# Tuning a minibinder against a DUF4440 domain protein

The starting design is a 67-residue minibinder that lays an N-terminal loop, its third strand and its helix across the strands of its target, a DUF4440 domain-containing protein from Acidobacteriota.

Target sequence: MPAHNPAAIHALFRDAFNLGDLEGLIGLYEPDAVLVVDGKSVIGREAMRKSLERSLARQGRMMLETRAVIESQDLAVLHGSWVVEPTETGAEITTCGLSTEVVRKQPDGTWLYVIDSPFLPLQAVRTNDSVRIEGC

Starting design: MSEELEKFKIKKVEIEEGENNELTLRAYDEDDPNPVLELTVEFGEDDPKQYKRVKKVMKEVVKRLSQ

Computed backbone of the complex, before any changes:
Amino acid sequence: MPAHNPAAIHALFRDAFNLGDLEGLIGLYEPDAVLVVDGKSVIGREAMRKSLERSLARQGRMMLETRAVIESQDLAVLHGSWVVEPTETGAEITTCGLSTEVVRKQPDGTWLYVIDSPFLPLQAVRTNDSVRIEGC
Amino acid sequence: MSEELEKFKIKKVEIEEGENNELTLRAYDEDDPNPVLELTVEFGEDDPKQYKRVKKVMKEVVKRLSQ
Repeated sequence: MPAHNPAAIHALFRDAFNLGDLEGLIGLYEPDAVLVVDGKSVIGREAMRKSLERSLARQGRMMLETRAVIESQDLAVLHGSWVVEPTETGAEITTCGLSTEVVRKQPDGTWLYVIDSPFLPLQAVRTNDSVRIEGC
Repeated sequence: MSEELEKFKIKKVEIEEGENNELTLRAYDEDDPNPVLELTVEFGEDDPKQYKRVKKVMKEVVKRLSQ
């Protein structure tokens, strides 16, 4: 299902993540979209595929809520909150964070990520740049 | 799942070019001197084409949200 409004992309991301659907996740991004991981940009389909594949391999269950949508014409900035809980391991802990994204309306009326920054990864404390979490 | 969206009256949107090929997009609410939205992208290696492309996207956001 494509995203017919900006916030719908969050629900699609969550659902694809929870199904382990790598192609579904990749399909939510423009070909030249930027994904920010650990403060560094991941650019290009091959690099992005590897990064998303690693995220899926952790086999967590994601909850993702849209907190804000700031939309003008064919662009929107999204703010979201997410939680990923482990599903099968006793050693892993729950992670959570806040995300900020730029999404763009395509010619067919659907929305895709252009910039995706999910910054509050597992045990992200004492970072100087933008994120500090000590627990969910 | 109940979704409650925050409403902002965006007064200002700006781009900051930081050291080490870093771009930050900030948006400010009419009633708050602190940014309500902050998006930072850091480029790991010096790649001026990718930096310029992302900056162009951020400039479009500034144009659209500053109206």

The binder's N-terminal loop follows target residues Thr66 to Ile70. On the binder's strand, Leu37, Leu39 and Val41 cover the target's Val77, Thr100, Ile115 and Val36, while Glu42 pairs backbones with target Ser41. From the helix, Val57, Met58 and Val61 meet target Val114, Ile115 and Val102, and binder Arg64 forms a salt bridge with target Asp74.

All structures and outcomes here are computed predictions, with nothing measured at the bench. Each candidate is compared with the parent sequence, the best design up to that point.

## Glu3→Val + Leu5→Ile

What do two β-branched side chains do in the binder's N-terminal loop?

Result: The calculation sees little difference. Val3 rests more fully against target Glu65, while Ile5 trades target Arg67 for Ala68. The parent sequence stays.

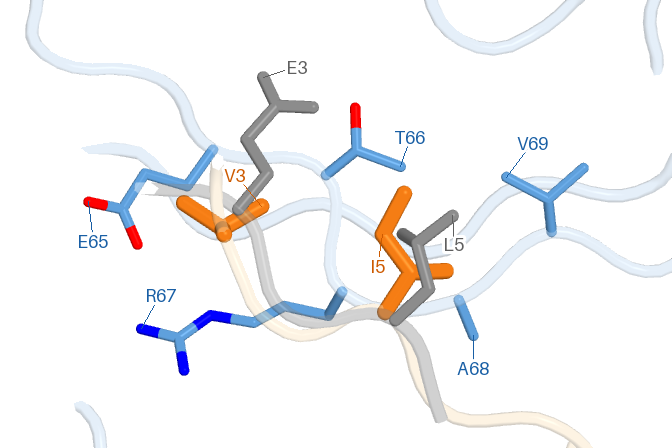
Leu5→Ile + Glu3→Val, with old side chains in gray, new ones in orange and target residues Glu65 to Val69 in blue. Throughout, dashed lines are the polar contacts of just the one model drawn; some don't hold up in repeat predictions, and the text doesn't count them.

## Thr40→Ser + Gly44→Glu

What follows from trimming a strand residue and charging a nearby loop?

Result: This candidate outperforms in silico and becomes the parent sequence. Ser40, like the threonine, only grazes the target, and position 44 has no lasting contact before or after. The gains lie nearby: binder Glu38 makes a backbone hydrogen bond to target Thr100, and binder Leu39 and Val41 reach target Ser117 and Ser41. The strand may settle better, though neither change can be credited alone.

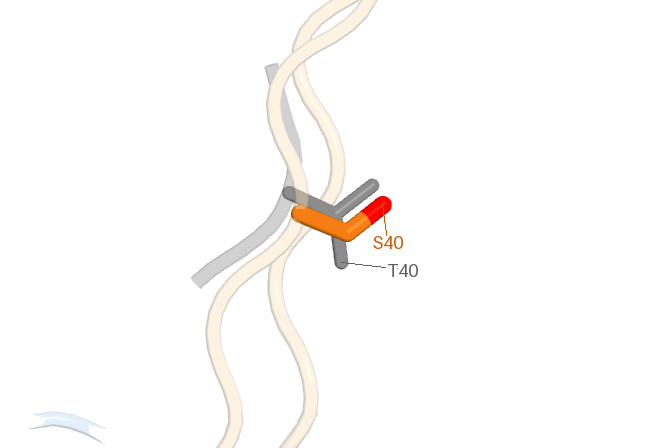
Thr40→Ser, with no target residue near enough to draw.

## Glu42→Phe + Val61→Ala

How does the binder fare with a ring on its strand and a smaller helix residue?

Result: It is strongly disfavored by the calculation. Glu42 paired backbones with target Gly39 and Ser41, whereas Phe42 merely leans on Gly39. Ala61 gives up the valine's contact with target Val102. Either loss could explain the drop.

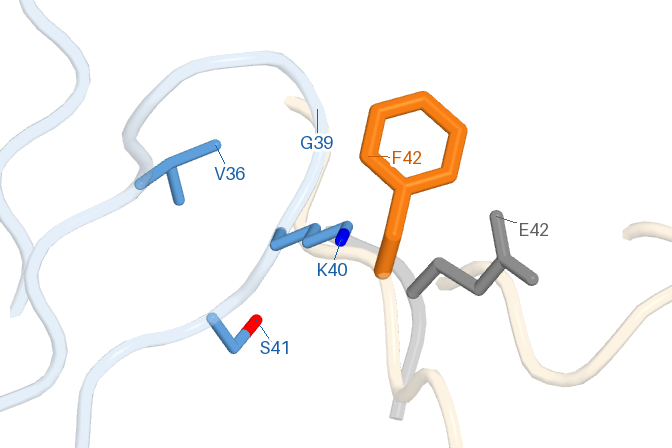
Glu42→Phe beside target Val36, Gly39, Lys40 and Ser41.

## Leu39→Phe + Glu60→Asp

What if a central strand residue grows while an acid on the helix shortens?

Result: The candidate underperforms in silico. Phe39 keeps target Ile115 and Ser117 but swaps Thr100 for Val36, and binder Asp60 leaves target Leu75 for a salt bridge with Arg104. The binder shifts, and its Glu6 loses the backbone bond to target Arg67. Perhaps the ring is too bulky for the original seating.

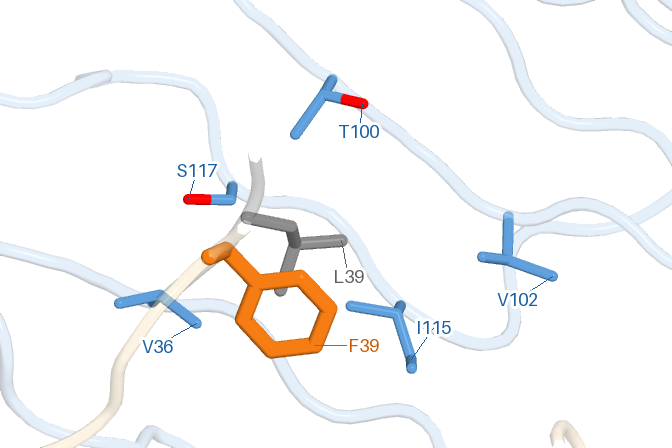
Leu39→Phe among target Val36, Thr100, Ile115 and Ser117.

## Leu5→Phe + Val61→Phe

What comes of placing phenylalanine in both loop and helix?

Result: The calculation disfavors this pair by a wide margin. Phe5 exchanges target Arg67 for Ala7 and Val69. Binder Phe61 leaves target Val102 for Ile70 and Leu75 to Val77, and the strand's earlier gains vanish. New hydrophobic contacts apparently need not make up for those they displace.

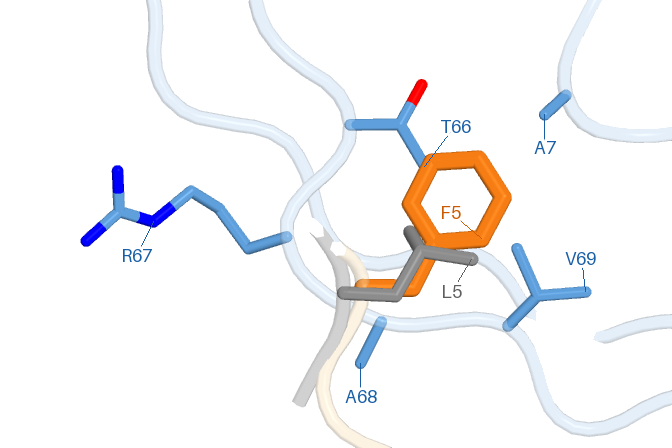
Leu5→Phe near target Ala7 and Thr66 to Val69.

## Glu60→Gln + Leu65→Met

Does it matter if the helix loses a charge and gains a flexible methionine?

Result: The candidate comes out about level, and the parent sequence is kept. Gln60 leaves target Leu75 and just brushes Arg104, while binder Met65 moves from target Ile70 and Val77 to Leu75. In the shifted pose, a salt bridge from binder Glu44 to target Lys40 may offset lost N-terminal contacts.

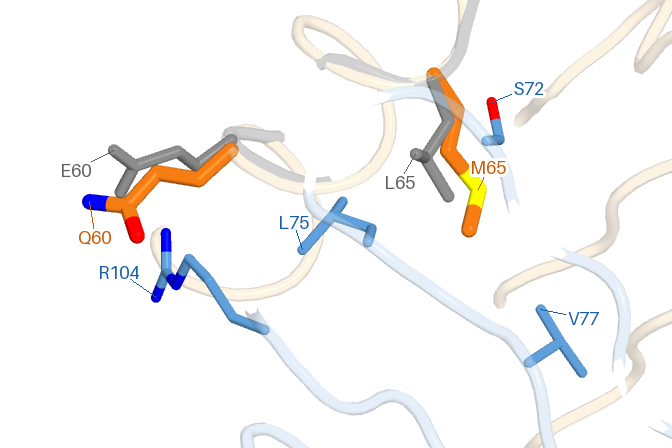
Leu65→Met + Glu60→Gln near target Ser72, Leu75, Val77 and Arg104, with the old binder laid onto the new pose.

## Glu42→Asp + Val61→Met

What happens when both residues keep their chemical class but change length?

Result: In silico, this candidate underperforms badly. Asp42 keeps the backbone pairing with target Ser41 but loses Gly39 and Lys40. Binder Met61 reaches target Leu75 and Val77 instead of Val102. Three replacements of binder Val61 have now accompanied large drops, which suggests a snug site, although none was tested alone.

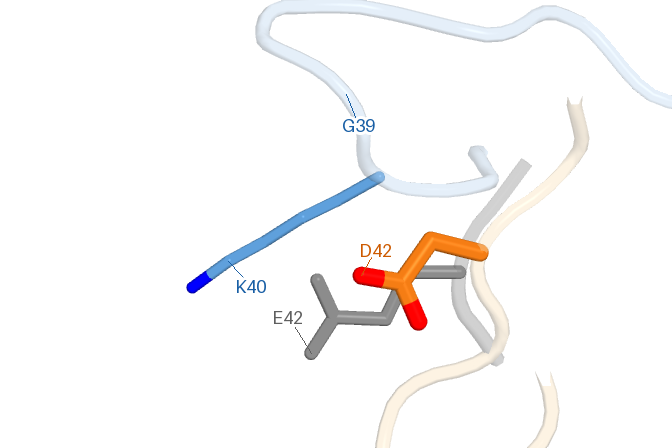
Glu42→Asp beside target Gly39 and Lys40.

## Leu37→Ile + Arg53→Leu

What is the effect of a leucine isomer on the strand and a hydrophobic replacement for a helix arginine?

Result: The prediction hardly moves, so neither change is kept. Ile37 holds target Ile70 and Val77 but releases His79. Binder Leu53 cannot make the arginine's hydrogen bond to the backbone of target Asp32, so that bond seems dispensable here.

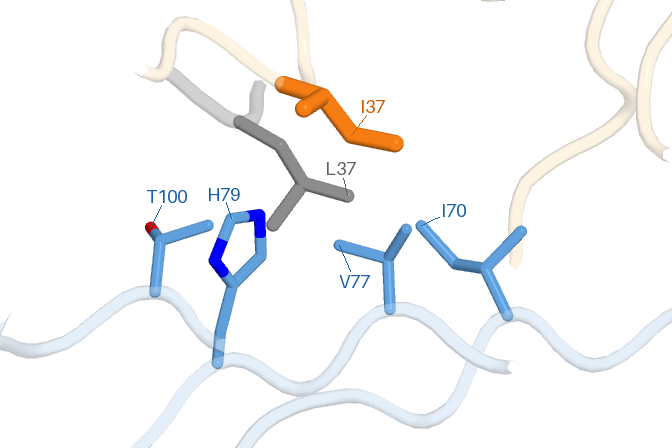
Leu37→Ile facing target Ile70, Val77, His79 and Thr100.

## Met58→Asp + Arg64→Thr

How do two short polar side chains fare on the helix?

Result: They are heavily disfavored by the calculation, which no longer places the binder reliably. In the parent sequence, Met58 covers target Ile115, and Arg64 engages target Ser72 to Leu75. Burying an aspartate against isoleucine would probably be costly, but the arginine's loss may contribute too.

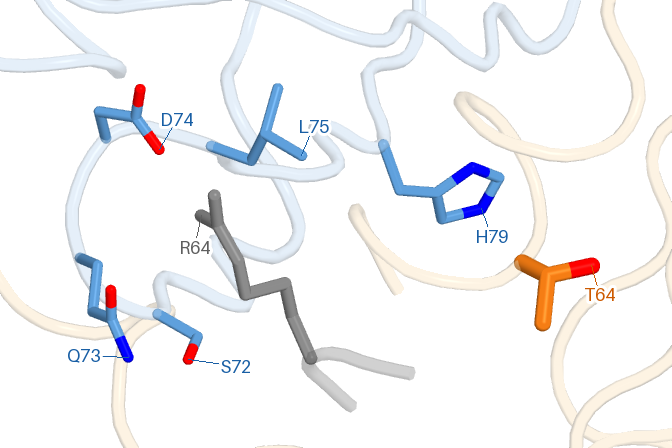
Arg64→Thr near target Ser72 to Leu75, with the candidate laid onto the earlier pose.

## Glu6→Val + Leu37→Glu

What if the loop gives up an acid and the strand acquires one?

Result: The pair underperforms the parent sequence in silico. Val6 retains the backbone bond to target Arg67, though it no longer nestles against that residue. Binder Glu37 keeps the leucine's neighbors and adds a hydrogen bond to target His79. That bond may not repay the cost of stripping water from a charge beside target Ile70 and Val77.

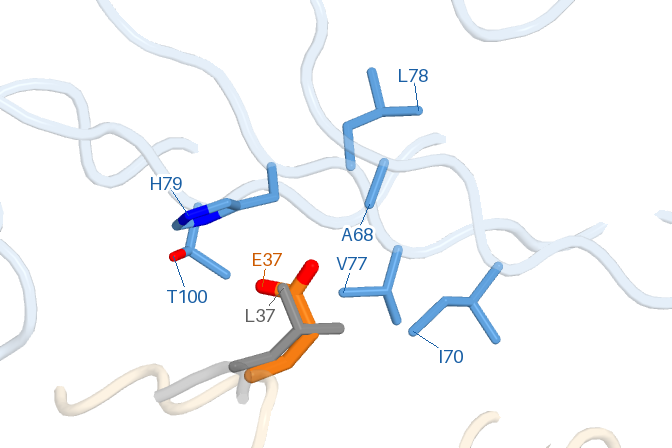
Leu37→Glu among target Ile70, Val77 and His79.

## Phe8→Tyr + Val57→Leu

What do an extra hydroxyl in the loop and an extra carbon on the helix bring?

Result: The computed outcome is about even, and the parent sequence stands. Tyr8 lies against target Ala68 and Ile70, as phenylalanine did. Binder Leu57 keeps target Val114 and adds Ile115, without evident benefit.

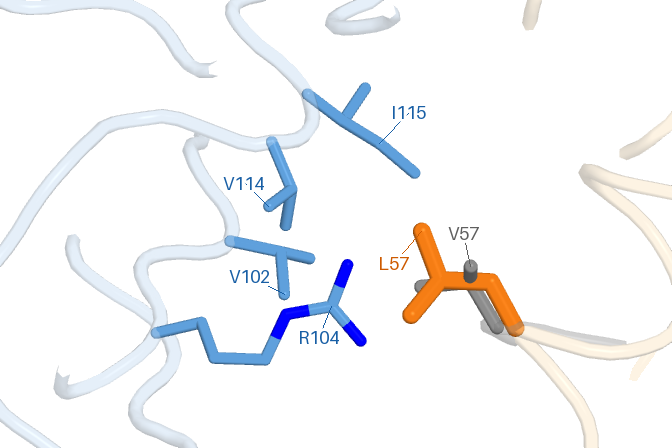
Val57→Leu near target Val102, Arg104, Val114 and Ile115.

## Ser40→Glu + Arg53→Asn

How does the design respond to an added acid on the strand and a shorter, neutral helix residue?

Result: The calculation disfavors it. Glu40 skims the same target residues as serine, while Asn53 loses hold of target Asp32. Since leucine at binder position 53 gave up the same hydrogen bond without a drop, the contacts do not clearly explain this outcome.

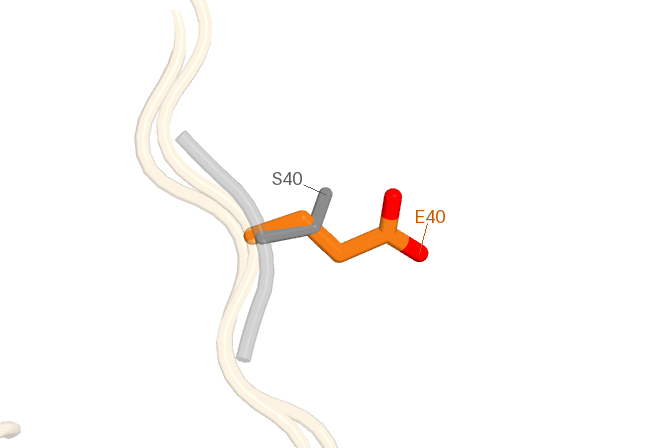
Ser40→Glu, with no target residue close enough to show.

## Gln50→Gly + Leu65→Phe

What follows when the helix loses one side chain and enlarges another?

Result: Neither design has a clear edge in silico, so the parent sequence remains. Gly50 retains only a faint contact with target Ile43. Binder Phe65 keeps target Ile70 and trades Val77 for Glu71 and Ser72. The binder repositions, and gains at target Val34 and Ser41 may balance losses along its N-terminal loop.

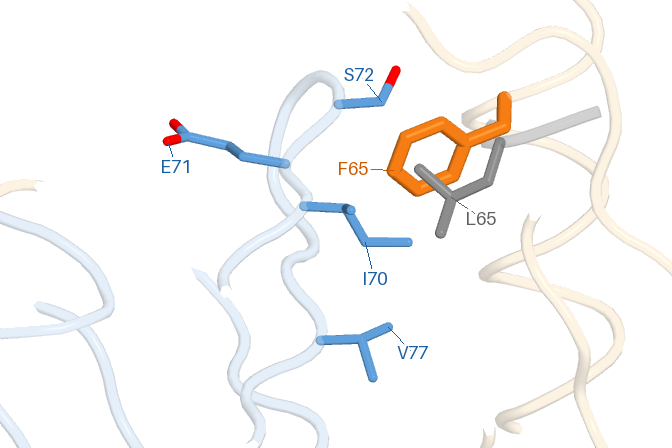
Leu65→Phe beside target Ile70, Glu71, Ser72 and Val77.

## Glu4→Pro + Arg64→Pro

What does proline do near each end of the binder?

Result: The calculation is essentially indifferent, and the prolines are not kept. Position 4 had little contact to lose. Pro64 forfeits the salt bridge to target Asp74 but, in a shifted pose, still meets Leu75 and makes backbone hydrogen bonds to Ser72 and Gln73. The bridge thus looks optional, casting more suspicion on the earlier Met58→Asp.

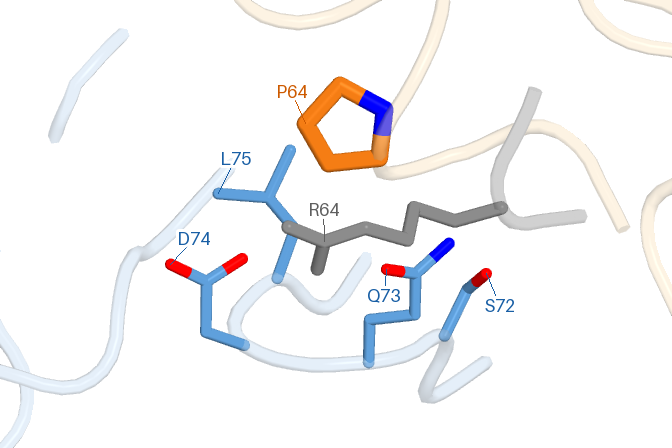
Arg64→Pro next to target Ser72, Gln73, Asp74 and Leu75.

## Phe8→Tyr + Leu37→Val

What if the loop tyrosine is paired with a smaller strand residue?

Result: The candidate is favored by the calculation and becomes the parent sequence. Tyr8 keeps only target Ile70, and Val37 only target Val77, while the binder's Val36 gains a backbone hydrogen bond to target His79. Valine suits strands and may ease the fit. Still, neither change was isolated, and that bond also appeared in candidates that did not improve.

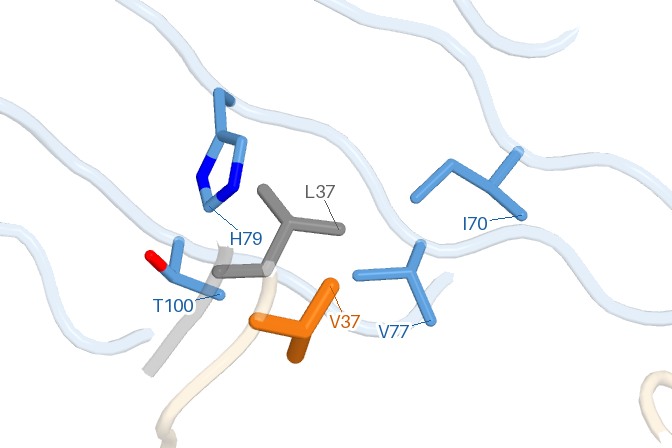
Leu37→Val facing target Ile70, Val77, His79 and Thr100.

## Leu39→Arg + Arg53→Lys

What comes of a positive charge mid-strand and an exchange of bases on the helix?

Result: This candidate underperforms severely in silico, and no dependable pose emerges. Leu39 sat against target Thr100 and Ile115, and binder Arg53 bonded to target Asp32. A charge at the largely nonpolar leucine site is the likelier cause, though lysine is not cleared.

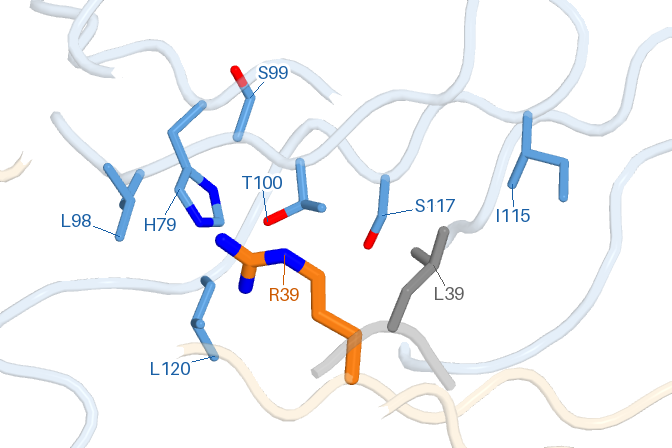
Leu39→Arg near target Thr100, Ile115 and Ser117, with the candidate laid onto the earlier pose.

## Val41→Leu + Leu65→His

How do a longer strand residue and a more polar helix end fare together?

Result: They are sharply disfavored by the calculation. Leu41 keeps target Val36 but loses Ser41, while binder His65 keeps target Ile70 and adds Ser72. Backbone bonds to target Arg67 and His79 disappear. Leucine may disturb the strand's seating, or histidine may suit position 65 less than the nonpolar residues tolerated there.

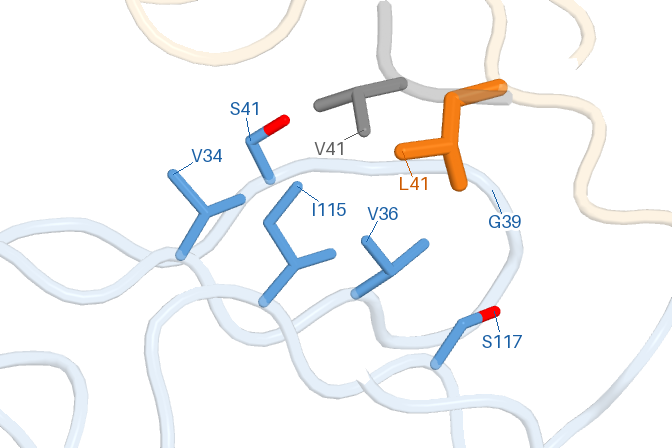
Val41→Leu among target Val34, Val36, Ser41 and Ile115.

## Ala27→Leu + Glu42→Gln

What happens with a larger residue on the second strand and an amide replacing an acid on the third?

Result: The two designs are roughly tied in silico, and the parent sequence is retained. Leu27 reaches target Ile70 and Val77, which alanine did not. Binder Gln42 preserves the backbone pairing with target Gly39 and Ser41, suggesting that this pairing matters more than the charge.

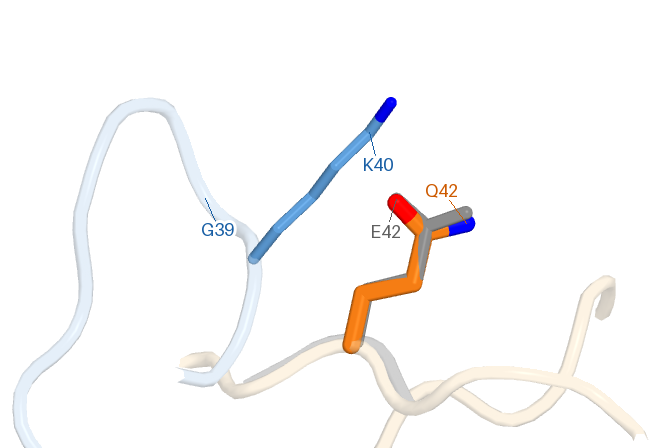
Glu42→Gln beside target Gly39 and Lys40.

## The final design and what the target wants

The best design carries Phe8→Tyr + Leu37→Val + Thr40→Ser + Gly44→Glu. It far outperforms the starting design in silico, and its interface is predicted with confidence.

Final sequence: MSEELEKYKIKKVEIEEGENNELTLRAYDEDDPNPVVELSVEFEEDDPKQYKRVKKVMKEVVKRLSQ

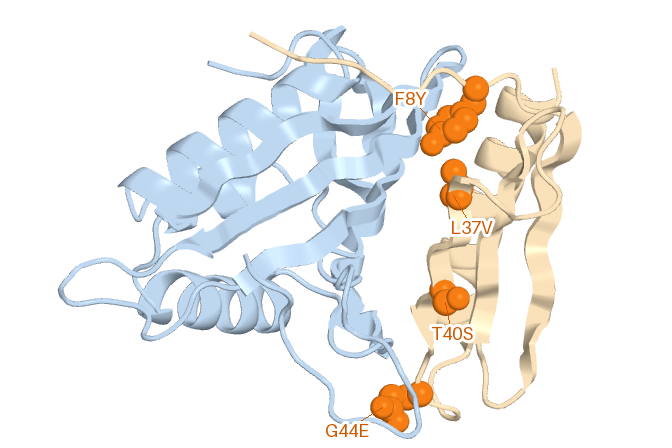
The whole final complex, with the target in pale blue, the binder in pale orange and side chains that differ from the start as orange spheres.

Because changes came in pairs, lessons about single positions are inferences. The predictions favor a binder strand with modest hydrophobic side chains: Val37 on target Val77, Leu39 on target Thr100 and Ile115, and Val41 on target Val36. At binder position 42, they favor glutamate or glutamine, with backbone pairing to both target Gly39 and Ser41. Ser40 and Glu44 are favored together, despite little direct contact.

On the helix, the predictions favor nonpolar Met58 against target Ile115 and compact Val61 against target Val102. The binder's N-terminal loop and its positions 50, 57 and 64 appear more forgiving, and position 65 accepts several nonpolar residues.

The predictions argue against charges at binder positions 37, 39 and 58, extra bulk at 39 and 41, resizing Val61, and loosening the backbone pairing at 42. On this target, they reward a well-seated strand and helix more than added contacts.